The target is a bacterial PaaI family thioesterase.

Target sequence: MNPVLSLFTRYIGLENRPEDPEFSRWLGGVFREVRKGEMDMDFKVRQDMANPVGLLHGGVQNAIVDDVIGMTVLTLGHTRFYISLGLHVDYLGKARVGETVVAKGRIVREGKTVVNAECELFAEDGSLVCRGTSSLMRSPFPAMPEVHARGAEKE

Starting binder sequence: SEEIVKKIYEEVLEEWLEQFEKAIEEAGFSEEEKKAIREMLKKAREELTPKSPVFQSLLKQAKKEGFSPEEIRQDAMARLSLYFWHLLQ

Co-folded model of the target and the binder:
Amino acid sequence: MNPVLSLFTRYIGLENRPEDPEFSRWLGGVFREVRKGEMDMDFKVRQDMANPVGLLHGGVQNAIVDDVIGMTVLTLGHTRFYISLGLHVDYLGKARVGETVVAKGRIVREGKTVVNAECELFAEDGSLVCRGTSSLMRSPFPAMPEVHARGAEKE
Amino acid sequence: SEEIVKKIYEEVLEEWLEQFEKAIEEAGFSEEEKKAIREMLKKAREELTPKSPVFQSLLKQAKKEGFSPEEIRQDAMARLSLYFWHLLQ
């Protein structure tokens, strides 16, 4: 099990992660299931996330999907970070203030240079709220250097 | 002990920062991009002291689970990976 997957597994049920910046803390996502290339996260729909009629704002749906996709890619344990090239979201249903929605992230294709990922957001009644897709490009930045883990191994 | 956890954490962080610097030099960034990335790394170093939530959470977990030096190293790598991923977003 790679170190990121191990850490995220220990974070299941934790409302705040020490590494999270203020925006991610504002979203308030909680890991529920984590596997390599796949995760479920819960998000409580709050009044400050809602449009004037009390429905989860499309912009907040974008933020949730983006956050979950990024963390799903991290579970792959790559040695370089992958950086999002874009995000496409279809708004397909509704979620109301007071509901807990479930974001389900997964890796669709793991290419040499590009990873394709998806995230679907579900309301409490199981209906689909939105579906997001993203392509992420391998960057030059180190994500998980292997040198420290095995002094004799250069992988 | 807290001193062993701190030493390992600082070694992992310094190796990571060195690899970032090498990546900046090799990737063909402009001088302006390099300056911005280096400023980001400088701020990260200032934030990731042993007083940071990142280190304190590592220390708490290492004590709770009785982490070996290798487990401390692996956990520090994972936490720093998450921190730097957020920084690059």

All structures and outcomes below came from a structure prediction model, and none was tested experimentally.

## Step 1: L82K + Y83W

With L82K + Y83W in the binder's fourth helix, computed binding stayed about level. Leu82 had rested against the target's Phe8 and Glu19. Lys82 kept Phe8, reached Met71, hydrogen-bonded to Tyr11 and formed a salt bridge with Asp20, but also approached the target's positive Arg17, which may have offset the gains. Trp83, like the tyrosine, only grazed target Glu19. The starting design was kept.

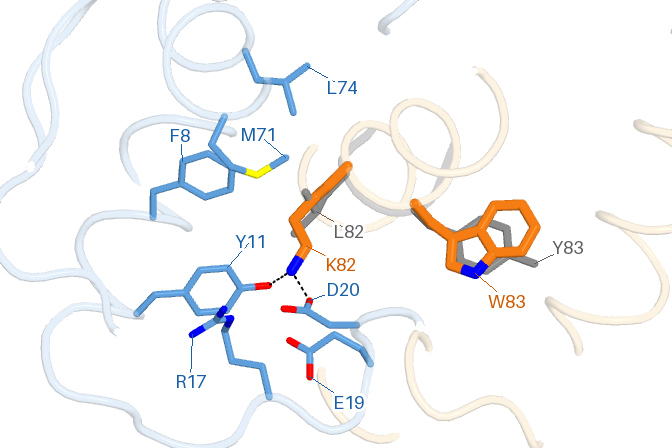
L82K + Y83W near target Phe8, Tyr11, Arg17 and Asp20, with old side chains gray, new ones orange and target residues blue. Only one of the repeated predictions is pictured each time, with dashes for its possible hydrogen bonds; only those that persist from model to model count as bonds in the text.

## Step 2: Q74R + F84L

Q74R + F84L, also in helix 4, made little difference to computed binding and was dropped. Arg74 retained the glutamine's contact with target Pro3 and added a hydrogen bond to the Met1 backbone, perhaps worth little at a chain end. Leu84 met target Phe81 as the phenylalanine had, suggesting that a smaller hydrophobic group could serve there.

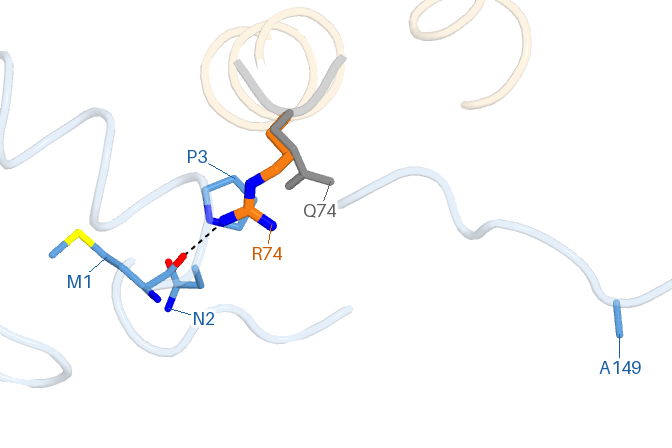
Q74R beside target Met1, Asn2 and Pro3.

## Step 3: R73W + M77F + A78R

Computed binding went down sharply with R73W + M77F + A78R, and these helix 4 substitutions were discarded. Ala78 had nestled against the target's Pro3, Val4 and Leu7. The long Arg78 hydrogen-bonded to the Pro3 backbone but lost Val4 and brought positive charge near target Arg10, a plausible liability.

Trp73 and Phe77 both left target His148 for Val147, and Phe77 also lost Met144. The binder's Trp16 lost its hold on target Pro142 as well, so the added bulk may have disturbed neighboring contacts.

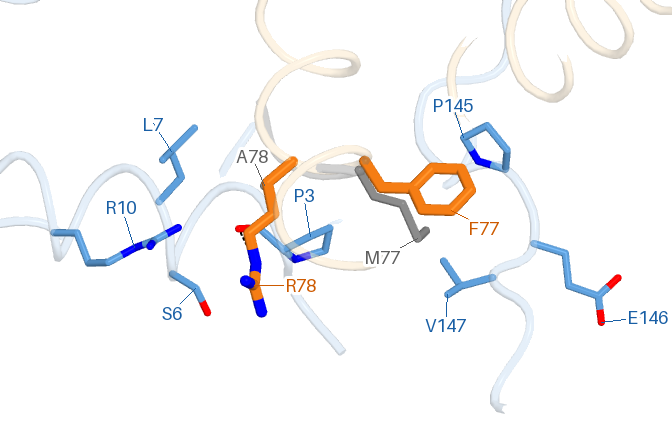
A78R and M77F with target Pro3, Leu7, Arg10, Pro145 and Val147.

## Step 4: E15D + R73K

E15D + R73K left computed binding essentially unchanged and was not kept. Glu15 in helix 1 and Arg73 in helix 4 had both touched target His148. Their replacements, carrying the same charges, met target Arg150 and Val147 respectively, while binder Glu18 gained a salt bridge to Arg150. Contacts with this end of the target appeared interchangeable.

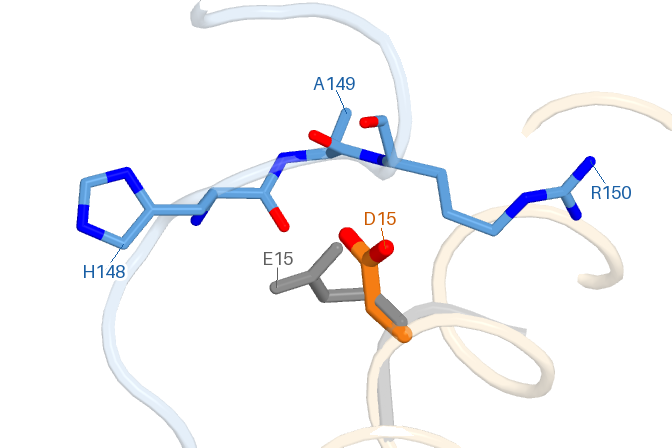
E15D near target His148, Ala149 and Arg150.

## Step 5: E70H + R79H

After E70H + R79H in helix 4, computed binding held steady, and neither substitution was retained. Arg79 had formed a salt bridge with target Glu19 while lying close to the like-charged Arg10. His79 avoided that pairing, hydrogen-bonded to Tyr11 and Glu19, and still touched Leu7. Losing both an attraction and a repulsion may have been an even trade. Neither residue at position 70 had a lasting target contact.

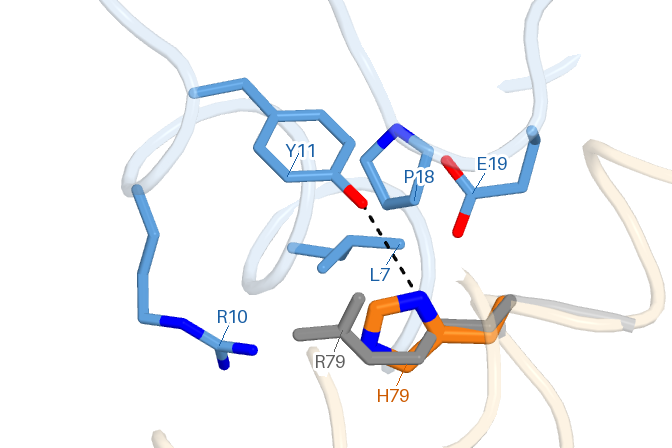
R79H among target Leu7, Arg10, Tyr11 and Glu19.

## Step 6: F67L + E70D

F67L + E70D had no appreciable effect on computed binding. Phe67, in the loop before helix 4, had only brushed target Arg10, and the shorter leucine made no stable contact. Position 70 remained unengaged, so there was little to lose. The starting design was still the best so far.

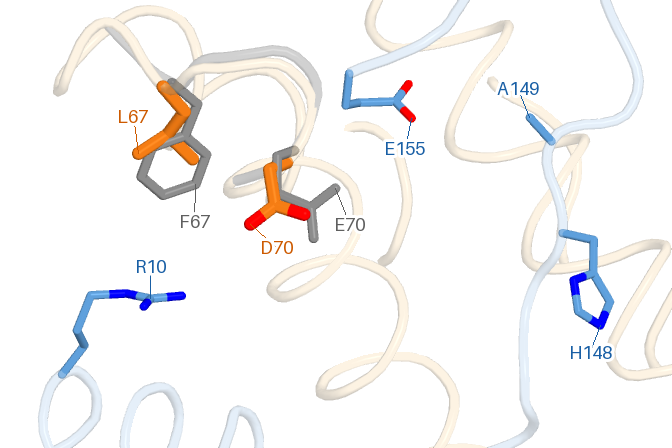
E70D and F67L with target Arg10, His148 and Ala149.

## Step 7: F67W + W85H

Computed binding went up with F67W + W85H, which became the best design so far. Trp67 lay against target Arg10, turning a glancing contact into a full one, while binder Gln61 lost touch with that arginine. A broad aromatic ring is a natural partner for arginine's flat, charged tip.

In helix 4, the smaller His85 kept the tryptophan's contacts with target Gly70, Leu74 and Phe81 but gave up Met71, and binder Leu82 gained target Leu74. Either substitution, or both, could have supplied the improvement.

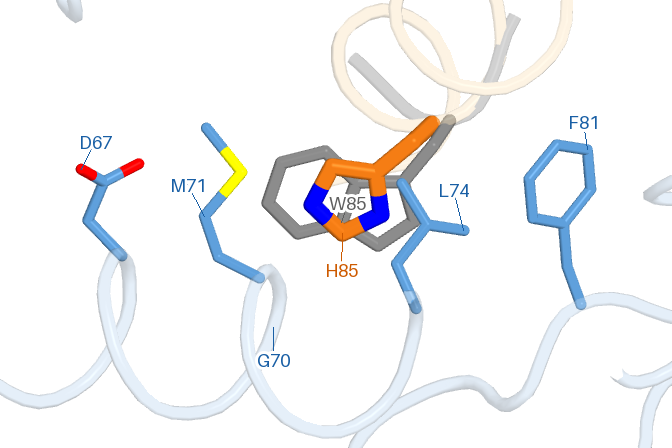
W85H against target Gly70, Met71, Leu74 and Phe81.

## Step 8: E11I + A27G

Adding E11I + A27G in helix 1 produced no real shift in computed binding, and the pair was set aside. Position 11 had no persistent target contact either way. Gly27 lacked the methyl group with which alanine had touched target Pro140, a contact that evidently mattered little here.

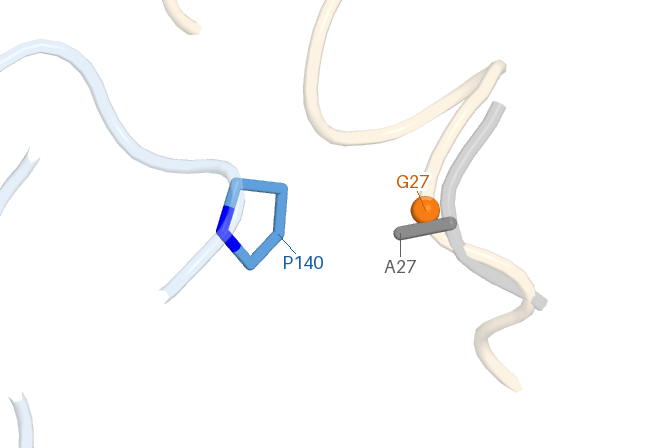
A27G next to target Pro140.

## Step 9: D75G + F84Y + Q89E

D75G + F84Y + Q89E sent computed binding far down and was rejected. Gly75 removed the aspartate's salt bridge to target Arg10 and put a flexible residue within helix 4. At the binder's end, Gln89 had skimmed target Asp66 and Gly70, whereas Glu89 set a negative charge beside Asp66. Tyr84 preserved the contact with target Phe81.

Binder Glu65 picked up a salt bridge to Arg10, but binder Arg79 lost its hydrogen bond to target Tyr11. The glycine and the charge repulsion were both plausible causes.

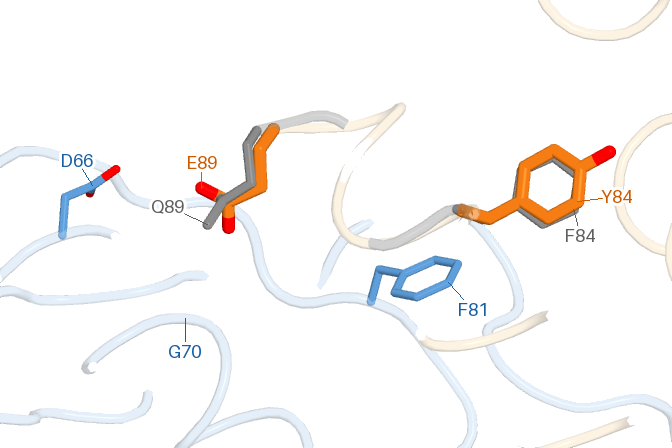
Q89E and F84Y near target Asp66, Gly70 and Phe81.

## Step 10: E15D + E18I + I37F

Computed binding was much the same with E15D + E18I + I37F, so none was adopted. Position 15 exchanged its contact with target His148 for a salt bridge to Arg150, and position 18 stayed out of steady contact. In helix 2, Phe37 met target Phe141 just as isoleucine had, suggesting that either hydrophobic shape suited that ring.

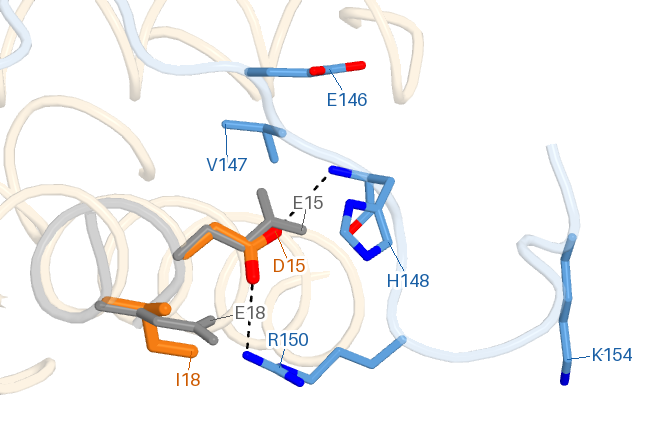
E15D and E18I near target Val147, His148 and Arg150.

## Step 11: E15L + S81A

E15L + S81A neither raised nor lowered computed binding noticeably and was not carried forward. Leu15 left target His148 for the nonpolar ring of Pro145. In helix 4, Ala81 lacked the hydroxyl that had hydrogen-bonded to the target's Ala143 backbone and made only faint contacts. Binder Trp16 took up a hydrogen bond to that backbone, possibly compensating.

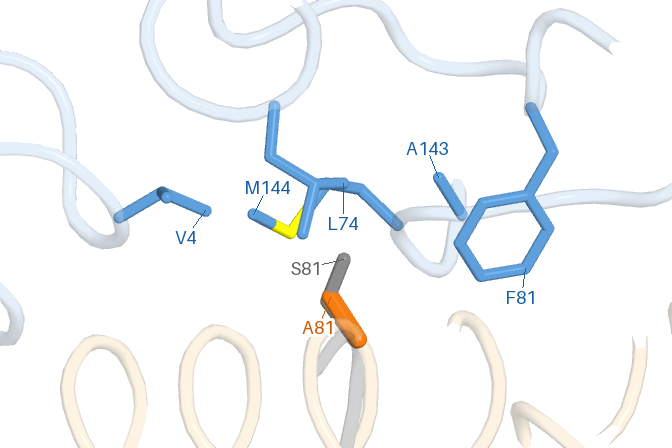
S81A with target Val4, Phe81, Ala143 and Met144.

## Step 12: E10Q + E15L + W16Y

With E10Q + E15L + W16Y in helix 1, computed binding went up, giving a new best design so far. Tyr16 kept the tryptophan's contacts with target Pro142, Ala143 and Pro145, but its hydrogen bond went to the backbone of Ala143 instead of Pro142. Leu15 again moved from His148 to Pro145. Position 10 remained without a stable partner, and binder Gln61 regained target Arg10.

Tyrosine and leucine plausibly suited this proline-rich loop. E15L had brought no gain alongside S81A, which hinted at a role for Tyr16 without isolating it.

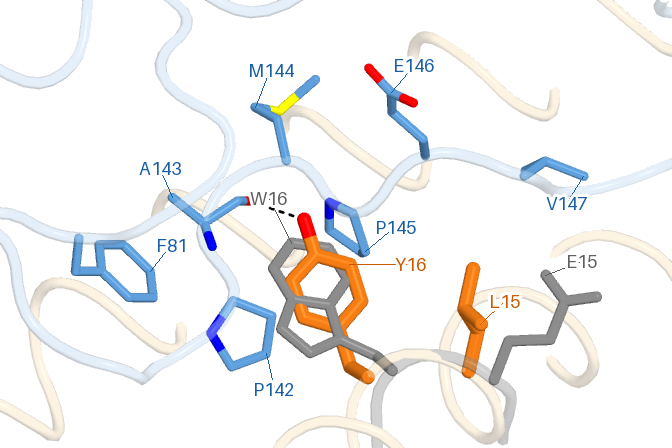
W16Y and E15L along target Pro142, Ala143, Met144 and Pro145.

## Step 13: F20Q + Y83K + F84R

A large drop in computed binding followed F20Q + Y83K + F84R, and all were discarded. In helix 1, Phe20 had covered the target's Phe141 and Pro142, whereas Gln20 offered only a hydrogen bond to the Pro142 backbone. Nearby, binder Tyr16 lost its close fit against Pro142 and Ala143, though it gained a backbone hydrogen bond.

Lys83 leaned on target Glu19, and Arg84 still reached target Phe81, now bringing charge to a nonpolar ring. Replacing aromatic groups with polar ones probably weakened this hydrophobic patch.

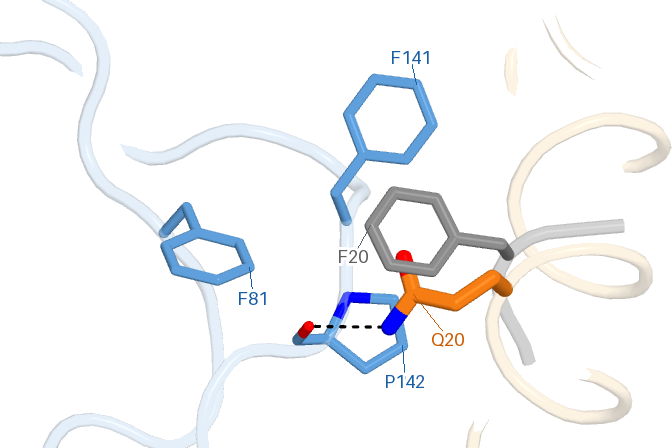
F20Q facing target Phe81, Phe141 and Pro142.

## Step 14: W67D + H86R

W67D + H86R left computed binding about where it was and was not retained. The binder's new Asp67 lost the tryptophan's contact with target Arg10. In helix 4, His86 had hydrogen-bonded to target Asp20 and Ser24 and touched Pro21. Arg86 kept Ser24 and Pro21, reached Met71 and formed salt bridges with the target's Asp20 and Asp67, although it also neared Arg17. These changes may have cancelled, or Trp67 may have contributed little.

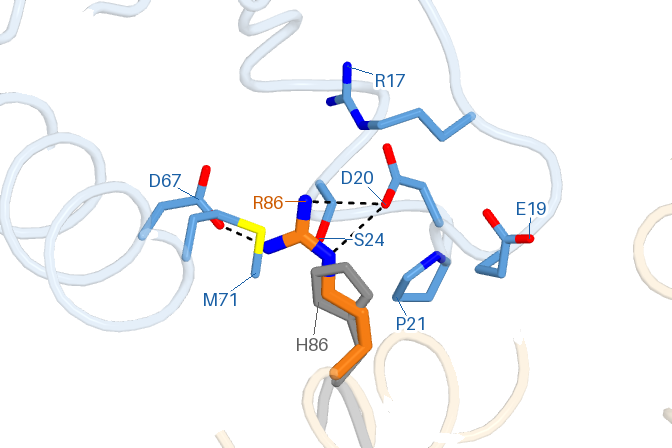
H86R among target Arg17, Asp20, Pro21, Ser24 and Asp67.

## Step 15: Y16W + P53D + R79Y

Computed binding went down with Y16W + P53D + R79Y, so the best design so far stood. Trp16 shifted the hydrogen bond from the target's Ala143 backbone back to Pro142. In helix 3, Asp53 kept the proline's contact with target Pro18 but also met the negative Glu19.

Tyr79 still touched target Leu7 and Glu19 but lost the Glu19 salt bridge and the Tyr11 hydrogen bond. His79 had been tolerated while hydrogen-bonding to both, so these polar links may have mattered, though any of the substitutions could have contributed.

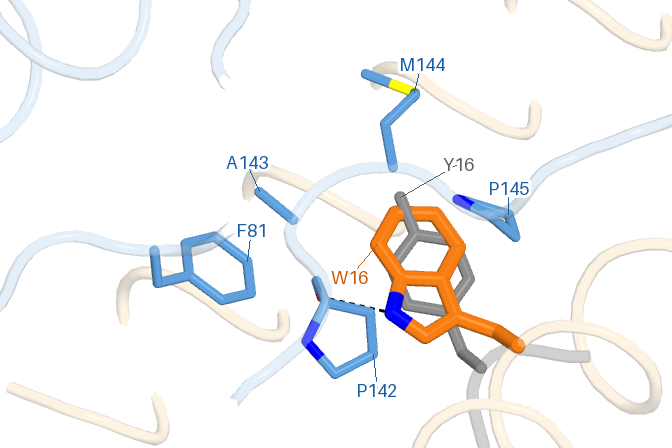
Y16W beside target Pro142, Ala143, Met144 and Pro145.

## Step 16: A78G + S81A + H85W

A78G + S81A + H85W in helix 4 gave no clear change in computed binding and was not kept. Gly78 had only slight contact with target Pro3, Val4 and Leu7, and Ala81 lost the hydrogen bond to target Ala143. Trp85 added the target's Asp67 and Met71 to the histidine's contacts. The larger ring may have made up for the losses, but the contacts did not establish which residue was preferable at position 85.

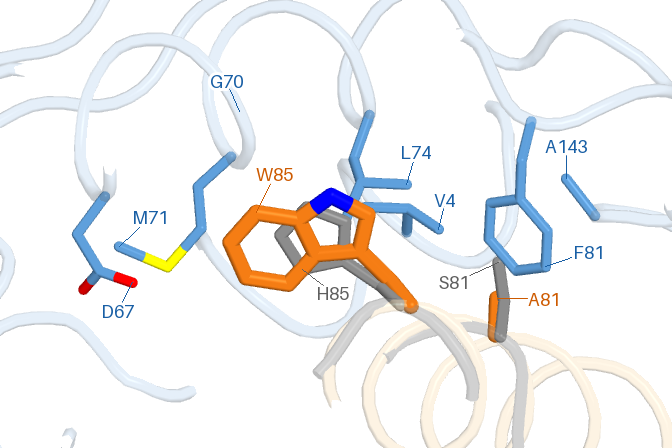
H85W and S81A with target Asp67, Gly70, Met71, Leu74, Phe81 and Ala143.

## The final design and the target's preferences

The best design overall came from step 12. It carried E10Q + E15L + W16Y + F67W + W85H and had higher computed binding than the start, with a confidently predicted interface.

Final binder sequence: SEEIVKKIYQEVLELYLEQFEKAIEEAGFSEEEKKAIREMLKKAREELTPKSPVFQSLLKQAKKEGWSPEEIRQDAMARLSLYFHHLLQ

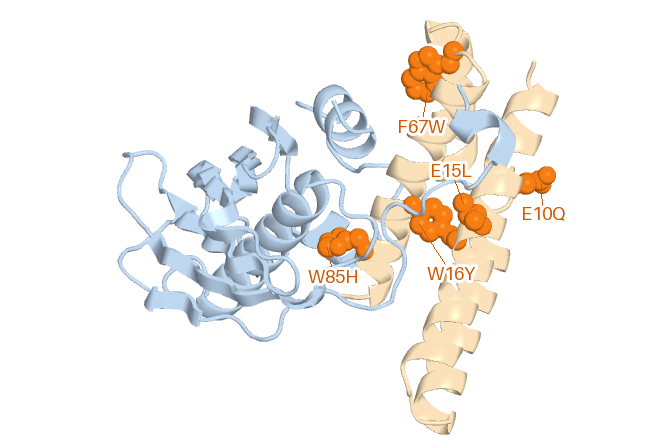
The final complex, with the target pale blue, the binder pale orange and the side chains that differ from the start as orange spheres.

The predictions favored hydrophobic cover for the target's Pro140 to Pro145 loop and Phe81. Binder Leu15, Tyr16 and Phe20 supplied much of it, with Tyr16 and Ser81 hydrogen-bonding to the target backbone. Binder positions 37 and 84 accepted other hydrophobic side chains, and position 85 accommodated histidine or tryptophan against target Gly70 and Leu74.

Along the target's first helix and the following loop, the predictions favored a small residue at binder position 78, aspartate at 75 for target Arg10, and arginine or histidine at 79 and 86 for target Tyr11, Glu19 and Asp20. Trp67 beside Arg10 accompanied a gain but was not shown to be essential. Added salt bridges did not reliably raise computed binding.

The features to avoid, all inferred from combined substitutions, were a long positive side chain at binder position 78, glycine at 75, negative charge at 89 beside target Asp66, and glutamine at 20 together with arginine at 84.